# Fitting an antibody to an acidic helix and its tail

How does an antibody grip a surface where acidic side chains sit among small hydrophobic ones? Carboxylates need polar partners to replace the water they lose, while alanines offer only shallow patches to pack against. That was the problem posed by the last helix and adjoining tail of a nucleotidyltransferase domain-containing protein from Gammaproteobacteria.

The target sequence: MAGLERLADVYGFGSYFKGESNFNDIDILIVQNSNSFKSCKVAISLKKNLLARVDKVSVTMLSKSEESEVNFIEKASAKHLSPYNGKNLCEIIAAIEDISSVCK

The starting antibody Fv: VH: QVQLVQSGAEVKKPGSSVKVSCKASGGTSTIYSIHWVRQAPGQGLEWIGRIITTSGRINYNQKFKGRATITADKSTSTAYMELSSLRSEDTAVYYCARYDYYGNYIKIYWGQGTLVTVSS VL: QIQLTQSPSSLSASVGDRVTITCSASSSVKGLYWYQQKPGKAPKAWIYYTDDLASGVPSRFSGSGSGTDYTLTISSLQPEDFATYYCQQYNYPPYTFGGGTKVEIK

Predicted starting complex, target first:
């Protein structure tokens, strides 16, 4: 898998990604690579797909510039899960929870 | 293509623990999970648990929760499964299986198996 | 947890026979995986997502089904098809397996 456009990056944070058995939400951060219309549309689409397919997921969206200003990744100790290219939803879901029905 | 090589056969006494390793080579996916499955002599496949290596998230079959511990070391491409408080009914071949995710498809690879014999 | 019941548990058939193996789930699932296992060997992924043959699997194999009822069919049994076949659901953990169907060549 090479040469695909990197439109966003997906991070996990909070108790779920720290391995805690008792968690309220699965906390996801989507960082858009730019403010372009394409990058925004792709990030919104990913958010919709995660909300539809992953129980208890909570999604925060930031652009790269917004993330840089607030240092969300560092402050939340967020773990990078995967880049998103608009076509690898299966890989994103698999990095969160093994739900194979998405991979068809 | 991914190859999985497991640690060698073990003979254990009841009440002890065993730790089986599974080392991967090859493969291009950075998104994968490692599953552990056992097969008692003459019996079917029984799912023990799995770890999602990117997130570190682990699920166990409730039957083994409290006795099984699954870990992974991403730097060495090696996963481990430790089973404690062994009993004679834990005698089985223990397999690791790697589920690699590529875009919108999965490939599944199996290790050669590790025979664990619990003699009482 | 979801229980998978395979039927039959074993069968004997002649080369050239059509063989059908069933896998029934205790509740609805969105597809099954099938594995082939030969004696003394690790399982091999055989059919993904109900009906997608793994690389190298002969076209005489097919899978079908939906909801709770799934099948693996061998249209013309060959000597190399002697093995045990397992189904697995991969929708909800624990990712349980069926009890297996042993296919013997008569």
């Amino acid at each position: 898998m090479a040469g695909l456009e990197r439109l966003a990056d997906v991070y996990g944070f909070g108790s779920y990604f720290k391995g805690e058995s008792n968690f309220n939400d699965i906390d996801i951060l989507i960082v858009q690579n730019s403010n372009s219309f394409k990058s925004c549309k792709v990030a919104i689409s990913l958010k919709k797909n995660l909300l539809a397919r992953v129980d208890k997921v909570s999604v925060t969206m930031l652009s790269k510039s917004e993330e840089s200003e607030v240092n969300f990744i560092e402050k939340a100790s967020a773990k990078h899960l995967s880049p998103y290219n608009g076509k690898n939803l299966c890989e994103i879901i698999a990095a969160i929870e093994d739900i194979s029905s998405v991979c068809k | 293509q991914v190859q999985l090589v497991q640690s060698g056969a073990e003979v254990k006494k009841p009440g002890s623990s065993v730790k089986v390793s599974c080392k991967a080579s090859g493969g291009t996916s950075t998104i994968y999970s490692i599953h552990w499955v056992r097969q008692a002599p003459g019996q079917g496949l029984e799912w023990i648990g799995r770890i999602i290596t990117t997130s570190g998230r682990i699920n166990y079959n409730q039957k083994f929760k409290g006795r099984a511990t699954i870990t992974a070391d991403k730097s060495t491409s090696t996963a481990y499964m430790e089973l404690s408080s062994l009993r004679s009914e834990d005698t089985a071949v223990y397999y690791c299986a790697r589920y690699d995710y590529y875009g919108n498809y999965i490939k599944i690879y199996w290790g050669q198996g590790t025979l664990v014999t619990v003699s009482s | 947890q979801i229980q998978l019941t395979q039927s039959p548990s074993s069968l004997s058939a002649s080369v050239g026979d059509r063989v059908t193996i069933t896998c029934s789930a205790s509740s609805s699932v969105k597809g099954l995986y099938w594995y082939q296992q030969k004696p003394g060997k690790a399982p091999k992924a055989w059919i993904y997502y109900t009906d997608d043959l793994a690389s190298g699997v002969p076209s005489r194999f097919s899978g079908s089904g939906s909801g709770t009822d799934y099948t693996l069919t061998i249209s013309s049994l060959q000597p190399e098809d002697f093995a045990t076949y397992y189904c697995q659901q991969y929708n909800y953990p624990p990712y349980t397996f069926g009890g297996g169907t042993k296919v013997e060549i008569k």

All structures and binding outcomes here were computed predictions, not measurements. Antibody residues carry a VH or VL label and are numbered sequentially along each chain; unlabelled residues belong to the target.

In the starting model, VH Ile31 lay against Glu91, Ala94 and Ala95 on the helix. Just beyond it, Asp98 accepted hydrogen bonds from VH Ser33 and VH His35 and paired with VH Arg50. Each variant was built from, and compared with, the best design so far, which we will call the working design.

## The end of the helix and its neighbours

The first change, VH Tyr101Arg in CDR-H3, ranked far lower than the starting design. The tyrosine had packed against Cys90, Ala94, Asp98 and Cys103, spanning helix and tail. With arginine, no reliable complex emerged, which suggested that a flexible, charged chain could not replace the broad ring, even with acids nearby.

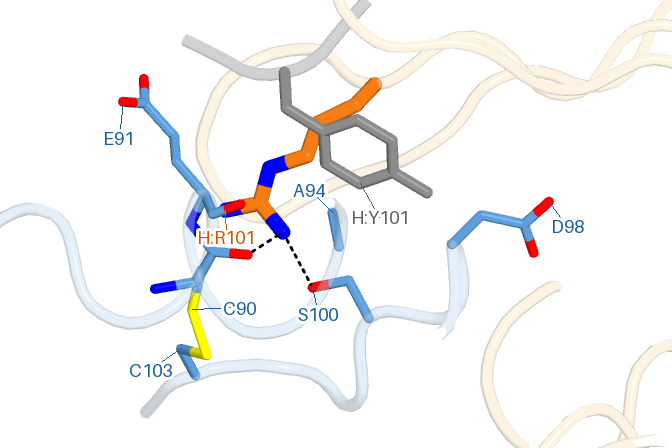
VH Tyr101Arg near target Cys90, Ala94, Asp98 and Cys103, with the old side chain gray, the new one orange and target residues blue. In every panel, a dashed line is a polar contact in that particular model; the text counts only contacts that most of the models share.

VH Ile52Leu + VL Lys30Arg scored below the working design. In CDR-H2, the isoleucine had covered Ala95, Glu97 and Asp98, whereas leucine met Ala94 and Glu97. The CDR-L1 arginine rested on Ser101, which lysine had only grazed, and VH His35 lost its hydrogen bond to Asp98. Neither change could be blamed individually.

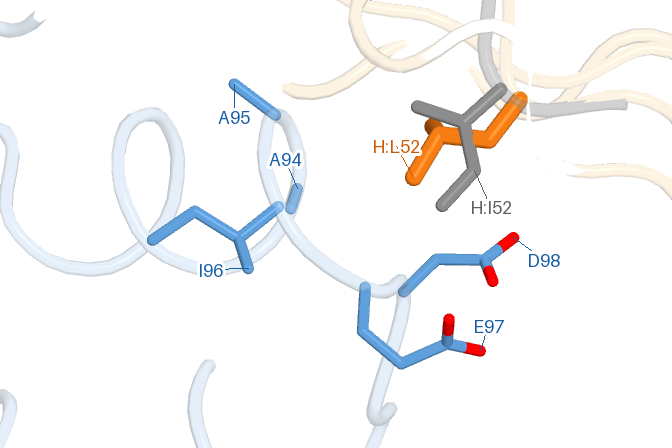
VH Ile52Leu beside the target stretch from Ala94 to Asp98.

With VH Ile106Trp in CDR-H3, the design ranked lower. Isoleucine had touched Ser100 in the tail; tryptophan lay against Ala94 on the helix instead, and VH Ile52 and VH Ser55 lost contacts with Ala95. The bulkier ring probably altered how the antibody sat.

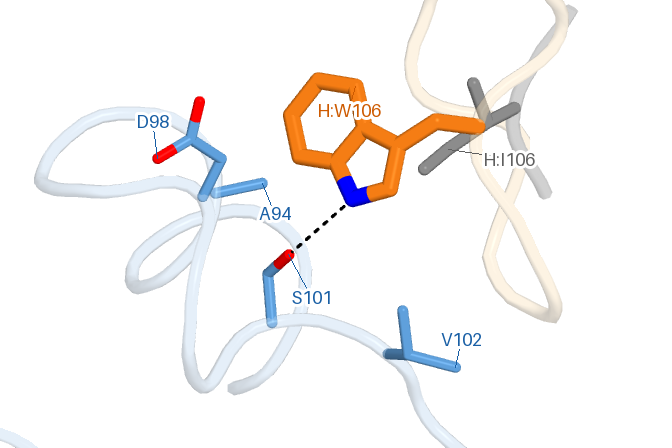
VH Ile106Trp near target Ala94, Asp98, Ser101 and Val102, with the old binder laid onto the new pose.

The pair VH Ser55Thr + VL Tyr90Asn ranked about level and was not kept. Threonine held on to Phe17 but gave up the hydrogen bonds to Lys79 and Ala95. In CDR-L3, asparagine lost the tyrosine's contacts with Asp98 while bonding to Ser100 through its backbone. New hydrogen bonds elsewhere, to Glu91, Ser100 and Lys104, may have compensated.

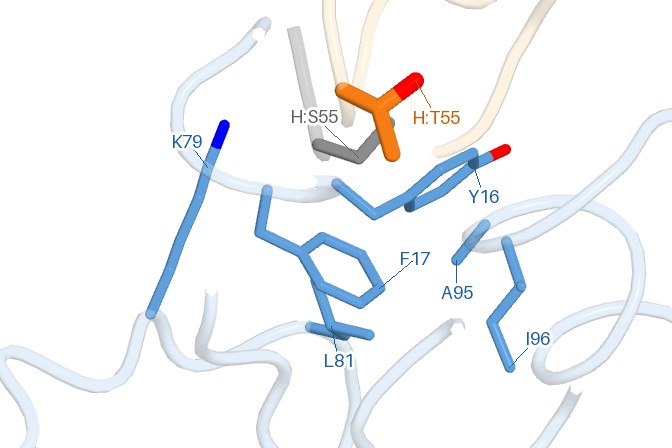
VH Ser55Thr among target Phe17, Lys79, Leu81 and Ala95.

VH Ile52Leu + VH Arg57Ser scored on a par with the working design, which stayed as it was. The long CDR-H2 arginine had reached Tyr16, Glu20 and Phe23; serine hydrogen-bonded to Glu97 instead, and leucine again met Ala94 and Glu97. The bond from VH His35 to Asp98 vanished here too, so its loss alone was a poor explanation for the earlier setbacks.

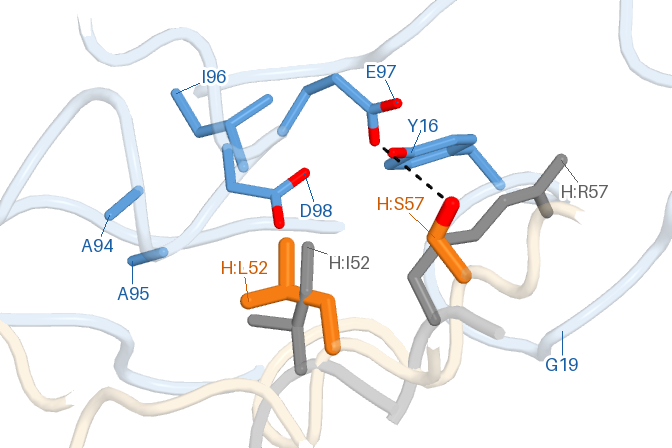
VH Ile52Leu + VH Arg57Ser with target Tyr16, Gly19 and Ala94 through Asp98.

## The start of the helix

VH Asn104Gly scored far below the working design. This CDR-H3 asparagine had only brushed Lys87, Leu89, Cys90, Cys103 and Lys104, yet the glycine variant could not be placed on the target with confidence. Such faint contacts did not explain the drop; glycine may have made the loop too flexible.

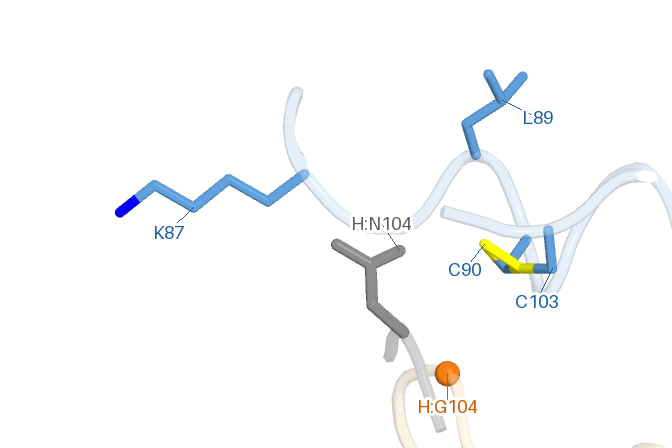
VH Asn104Gly near target Lys87, Leu89, Cys90 and Cys103.

VH Thr30Arg + VH Asn104Asp ranked higher and became the working design. The CDR-H1 threonine had made no lasting contact, but arginine hydrogen-bonded to Ser82, lay against Pro83 and formed a salt bridge with Glu91. Its length and charge suited a site where a strand neighboured the acidic helix. The aspartate only skimmed Cys90 and Cys103, and VL Tyr90 let go of Asp98. The contacts pointed toward arginine, although this variant could not separate the changes.

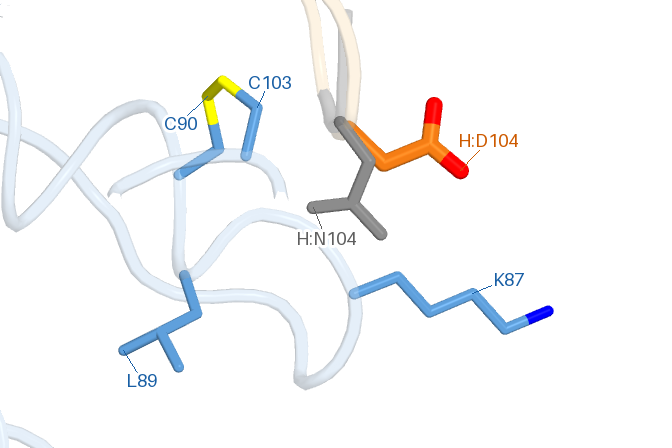
VH Asn104Asp near target Lys87, Leu89, Cys90 and Cys103.

## The alanine patch

Next came VH Ile31Val + VH Ser55Ile, which ranked lower. Valine kept the packing against Glu91, Ala94 and Ala95. The new isoleucine still met Phe17 but lacked the serine's hydrogen bonds, while VH Ile52 came off Ala95 and VH Thr54 off Leu81. Extra bulk may have displaced CDR-H2, though a cost from valine could not be excluded.

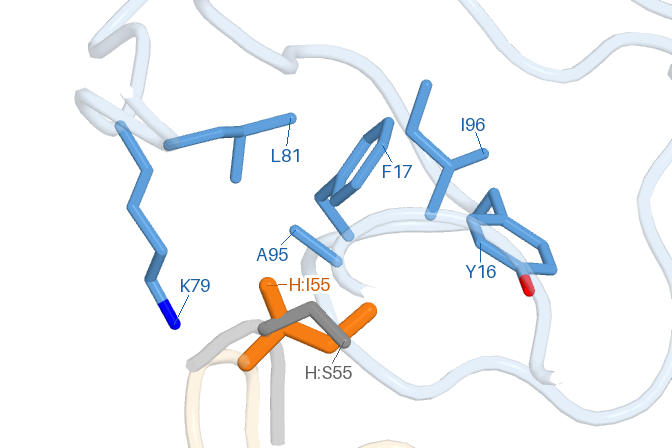
VH Ser55Ile among target Phe17, Lys79, Leu81 and Ala95.

## The tail and the CDR3 loops

Changing CDR-H3 by VH Tyr99Gln put the variant below the working design. Tyrosine had packed against the target's Ile99, whereas glutamine hydrogen-bonded to Asp98 and Ser100. Polar bonds must compete with water, and these apparently did not repay the loss of a ring against a hydrophobic side chain.

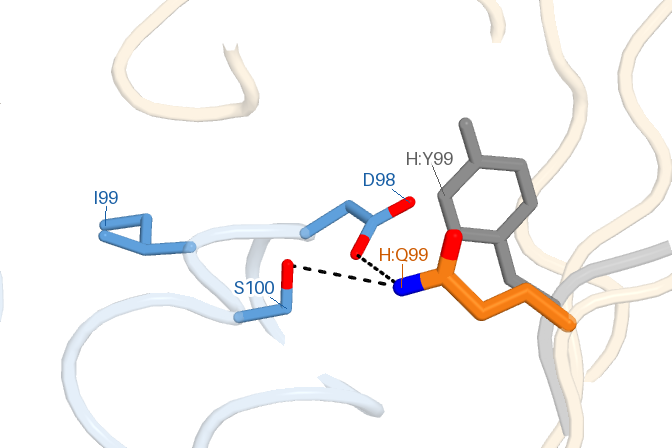
VH Tyr99Gln beside target Asp98, Ile99 and Ser100.

VL Pro93Leu, in CDR-L3, scored above the working design and was carried forward. Proline had scarcely reached Glu97, and leucine made no consistent contact, so direct packing did not explain the gain. Elsewhere, VH Tyr101 regained Cys90, VH Ile106 met Cys103, and VL Tyr49 replaced VL Lys30 against Ser101. Releasing proline's backbone constraint may have let the loops settle differently around the tail.

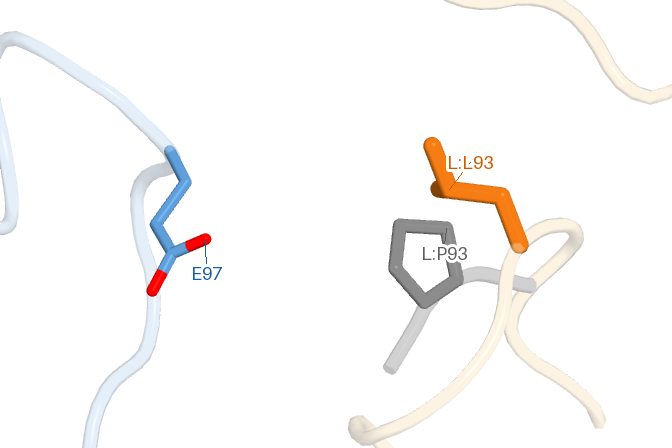
VL Pro93Leu near target Glu97.

The variant VH Tyr101Lys ranked far lower. By now the tyrosine supplemented its packing with hydrogen bonds to Asp98 and the Ile99 backbone. Lysine, like arginine before it, yielded no trustworthy bound arrangement, strengthening the inference that this site needed the ring more than a positive charge.

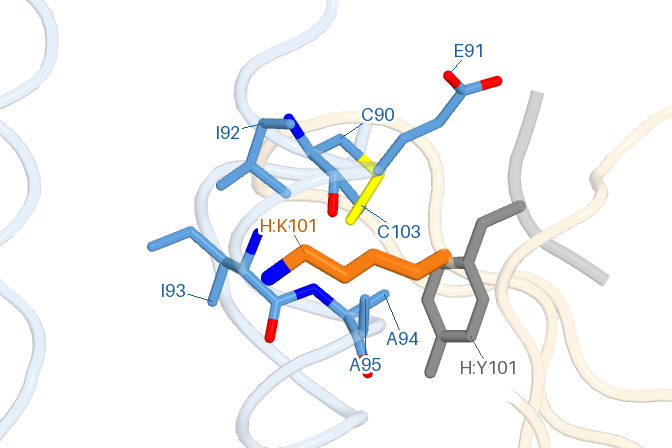
VH Tyr101Lys laid onto the earlier design's pose, with target Cys90 through Ala95 and Cys103.

Further along CDR-H3, VH Tyr105Met scored far below the working design. Tyrosine had rested against Lys104, while methionine found no stable partner. VH Tyr99 and VH Tyr101 lost contacts with Ile99, and VH Gly103 lost its bond to the Glu91 backbone. A new salt bridge from VL Asp51 to Lys104 did not rescue the variant, suggesting that the ring helped organise the whole loop.

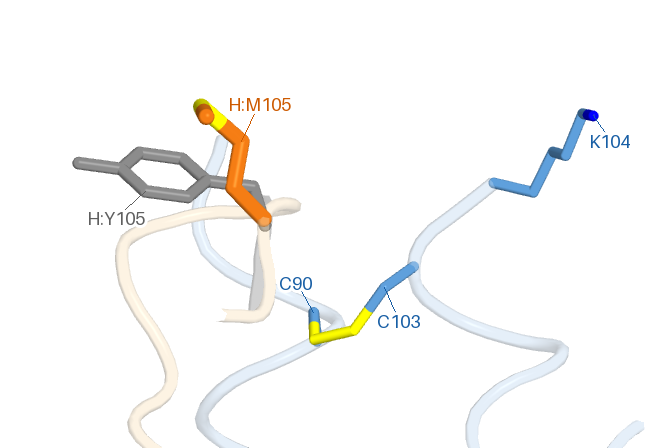
VH Tyr105Met with target Cys90, Cys103 and Lys104.

VH Tyr99Gln was tried again, now alongside VL Leu93, and ranked far lower. Glutamine traded the packing against Ile99 for a hydrogen bond to Ser100, and VH Tyr101 lost its bond to the Ile99 backbone. In both backgrounds, added polar contacts seemed a poor substitute for covering that isoleucine.

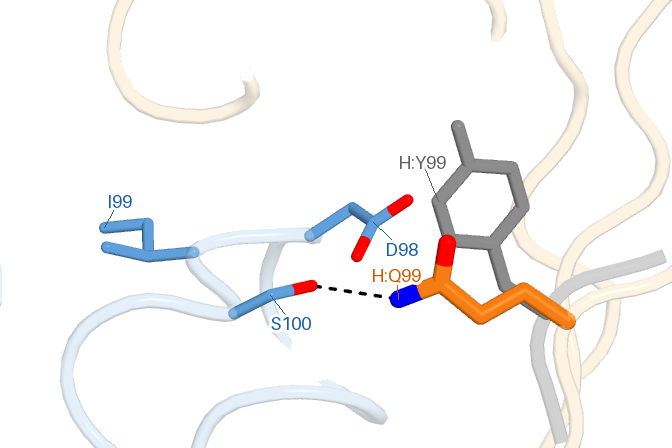
VH Tyr99Gln with target Asp98, Ile99 and Ser100.

With VH Tyr102Leu, the variant scored far below the working design. Both side chains merely grazed Glu91, so their own contacts offered no explanation. However, VH Tyr99 and VH Tyr101 again lost their hold on Ile99, and VH Gly103 its bond to the Glu91 backbone. This tyrosine may have supported the shape of CDR-H3.

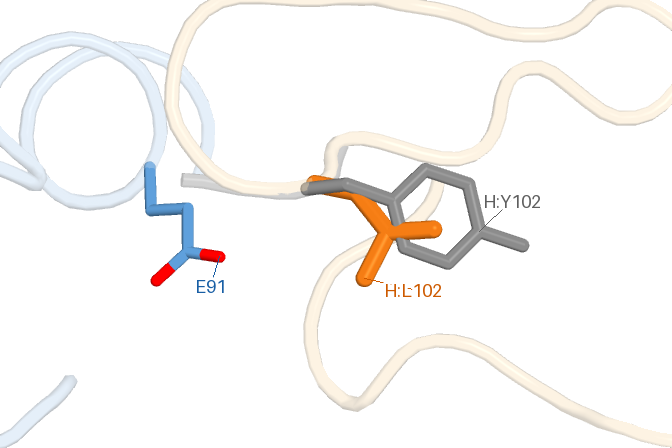
VH Tyr102Leu beside target Glu91.

## The CDR1 loops and the target's terminus

In CDR-L1, VL Tyr33Ile ranked about the same and was not adopted. Tyrosine had packed against Ile99, which the smaller side chain hardly reached. VL Tyr49 lost its contacts with Ser100, but VH Tyr101 and VH Ile106 gained packing against Ile99, perhaps making up the difference.

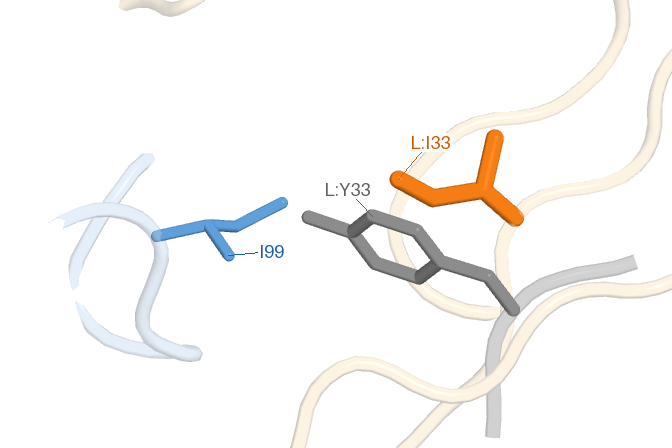
VL Tyr33Ile beside target Ile99.

VH Tyr105Asn ranked far lower. Asparagine hydrogen-bonded to the terminal Lys104 where tyrosine had packed against it, while CDR-H3 lost contacts with Ile99 and Cys90. Since neither methionine nor asparagine served, the likely requirement was a flat ring, which can lie along a lysine's hydrocarbon stem.

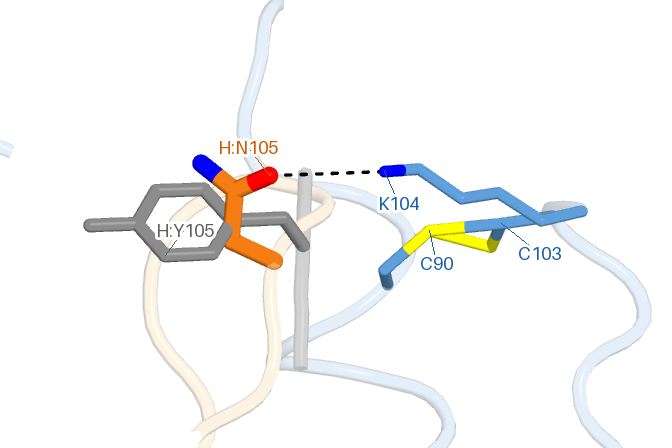
VH Tyr105Asn with target Cys90, Cys103 and Lys104.

The reversion VH Arg30Thr scored far below the working design. The contacts with Ser82, Pro83 and Glu91 disappeared, threonine supplied no steady replacement, and CDR-H3 lost contacts with Ile99. Salt bridges from VL Asp51 and VL Asp52 to Lys104 did not compensate. Because VH Asp104 remained, this variant isolated the arginine and showed that it mattered in this background.

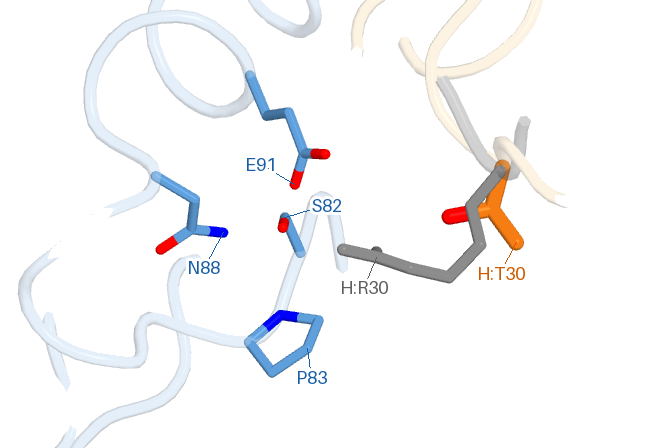
VH Arg30Thr among target Ser82, Pro83, Asn88 and Glu91.

VL Tyr33Arg ranked lower. Arginine lost the tyrosine's packing against Ile99 and found no lasting partner, while VH Tyr99 and VH Tyr101 also lost contacts with that residue. Isoleucine had been tolerated here, so the trouble was probably a charge beside a hydrophobic cluster.

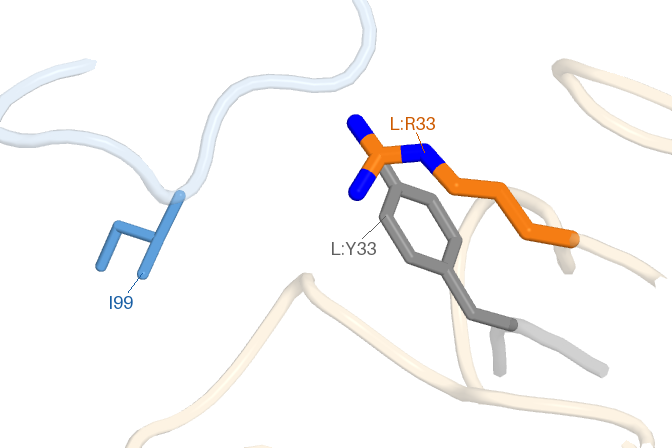
VL Tyr33Arg beside target Ile99.

## The whole interface

The best design carried VH Thr30Arg + VH Asn104Asp + VL Pro93Leu. It ranked far higher than the start, with a confidently predicted interface.

Its sequence: VH: QVQLVQSGAEVKKPGSSVKVSCKASGGTSRIYSIHWVRQAPGQGLEWIGRIITTSGRINYNQKFKGRATITADKSTSTAYMELSSLRSEDTAVYYCARYDYYGDYIKIYWGQGTLVTVSS VL: QIQLTQSPSSLSASVGDRVTITCSASSSVKGLYWYQQKPGKAPKAWIYYTDDLASGVPSRFSGSGSGTDYTLTISSLQPEDFATYYCQQYNYLPYTFGGGTKVEIK

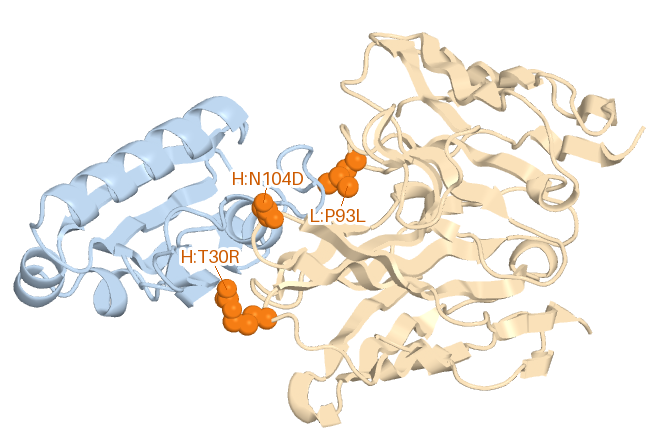
The final complex, with the target pale blue, the binder pale orange and the side chains changed from the start as orange spheres.

What did this target want from a binder? Along the helix, the predictions favored a long, positive side chain at VH 30, reaching Glu91 and the adjacent strand. The final model also kept aliphatic packing against Ala95 from VH Ile31 and VH Ile52, and polar partners for Asp98 in VH Ser33, VH His35 and VH Arg50, although none of these was tested alone.

Toward the tail, the predictions favored aromatic rings: VH Tyr101 bridging helix and tail, VH Tyr99 against Ile99, VH Tyr105 against Lys104, and VH Tyr102, probably as loop support. VL 33 accepted tyrosine or isoleucine beside Ile99, and leucine outranked proline at VL 93, apparently indirectly. VH Asp104 ended up in a salt bridge with Lys104, though its own benefit was never isolated.

The models argued against positive charges at VH 101 or VL 33, glycine at VH 104, tryptophan at VH 106, and trading CDR-H3 rings for small polar groups, even when new hydrogen bonds appeared. Predicted binding was best with the arginine anchored at Glu91 and the tyrosines gathered around the tail.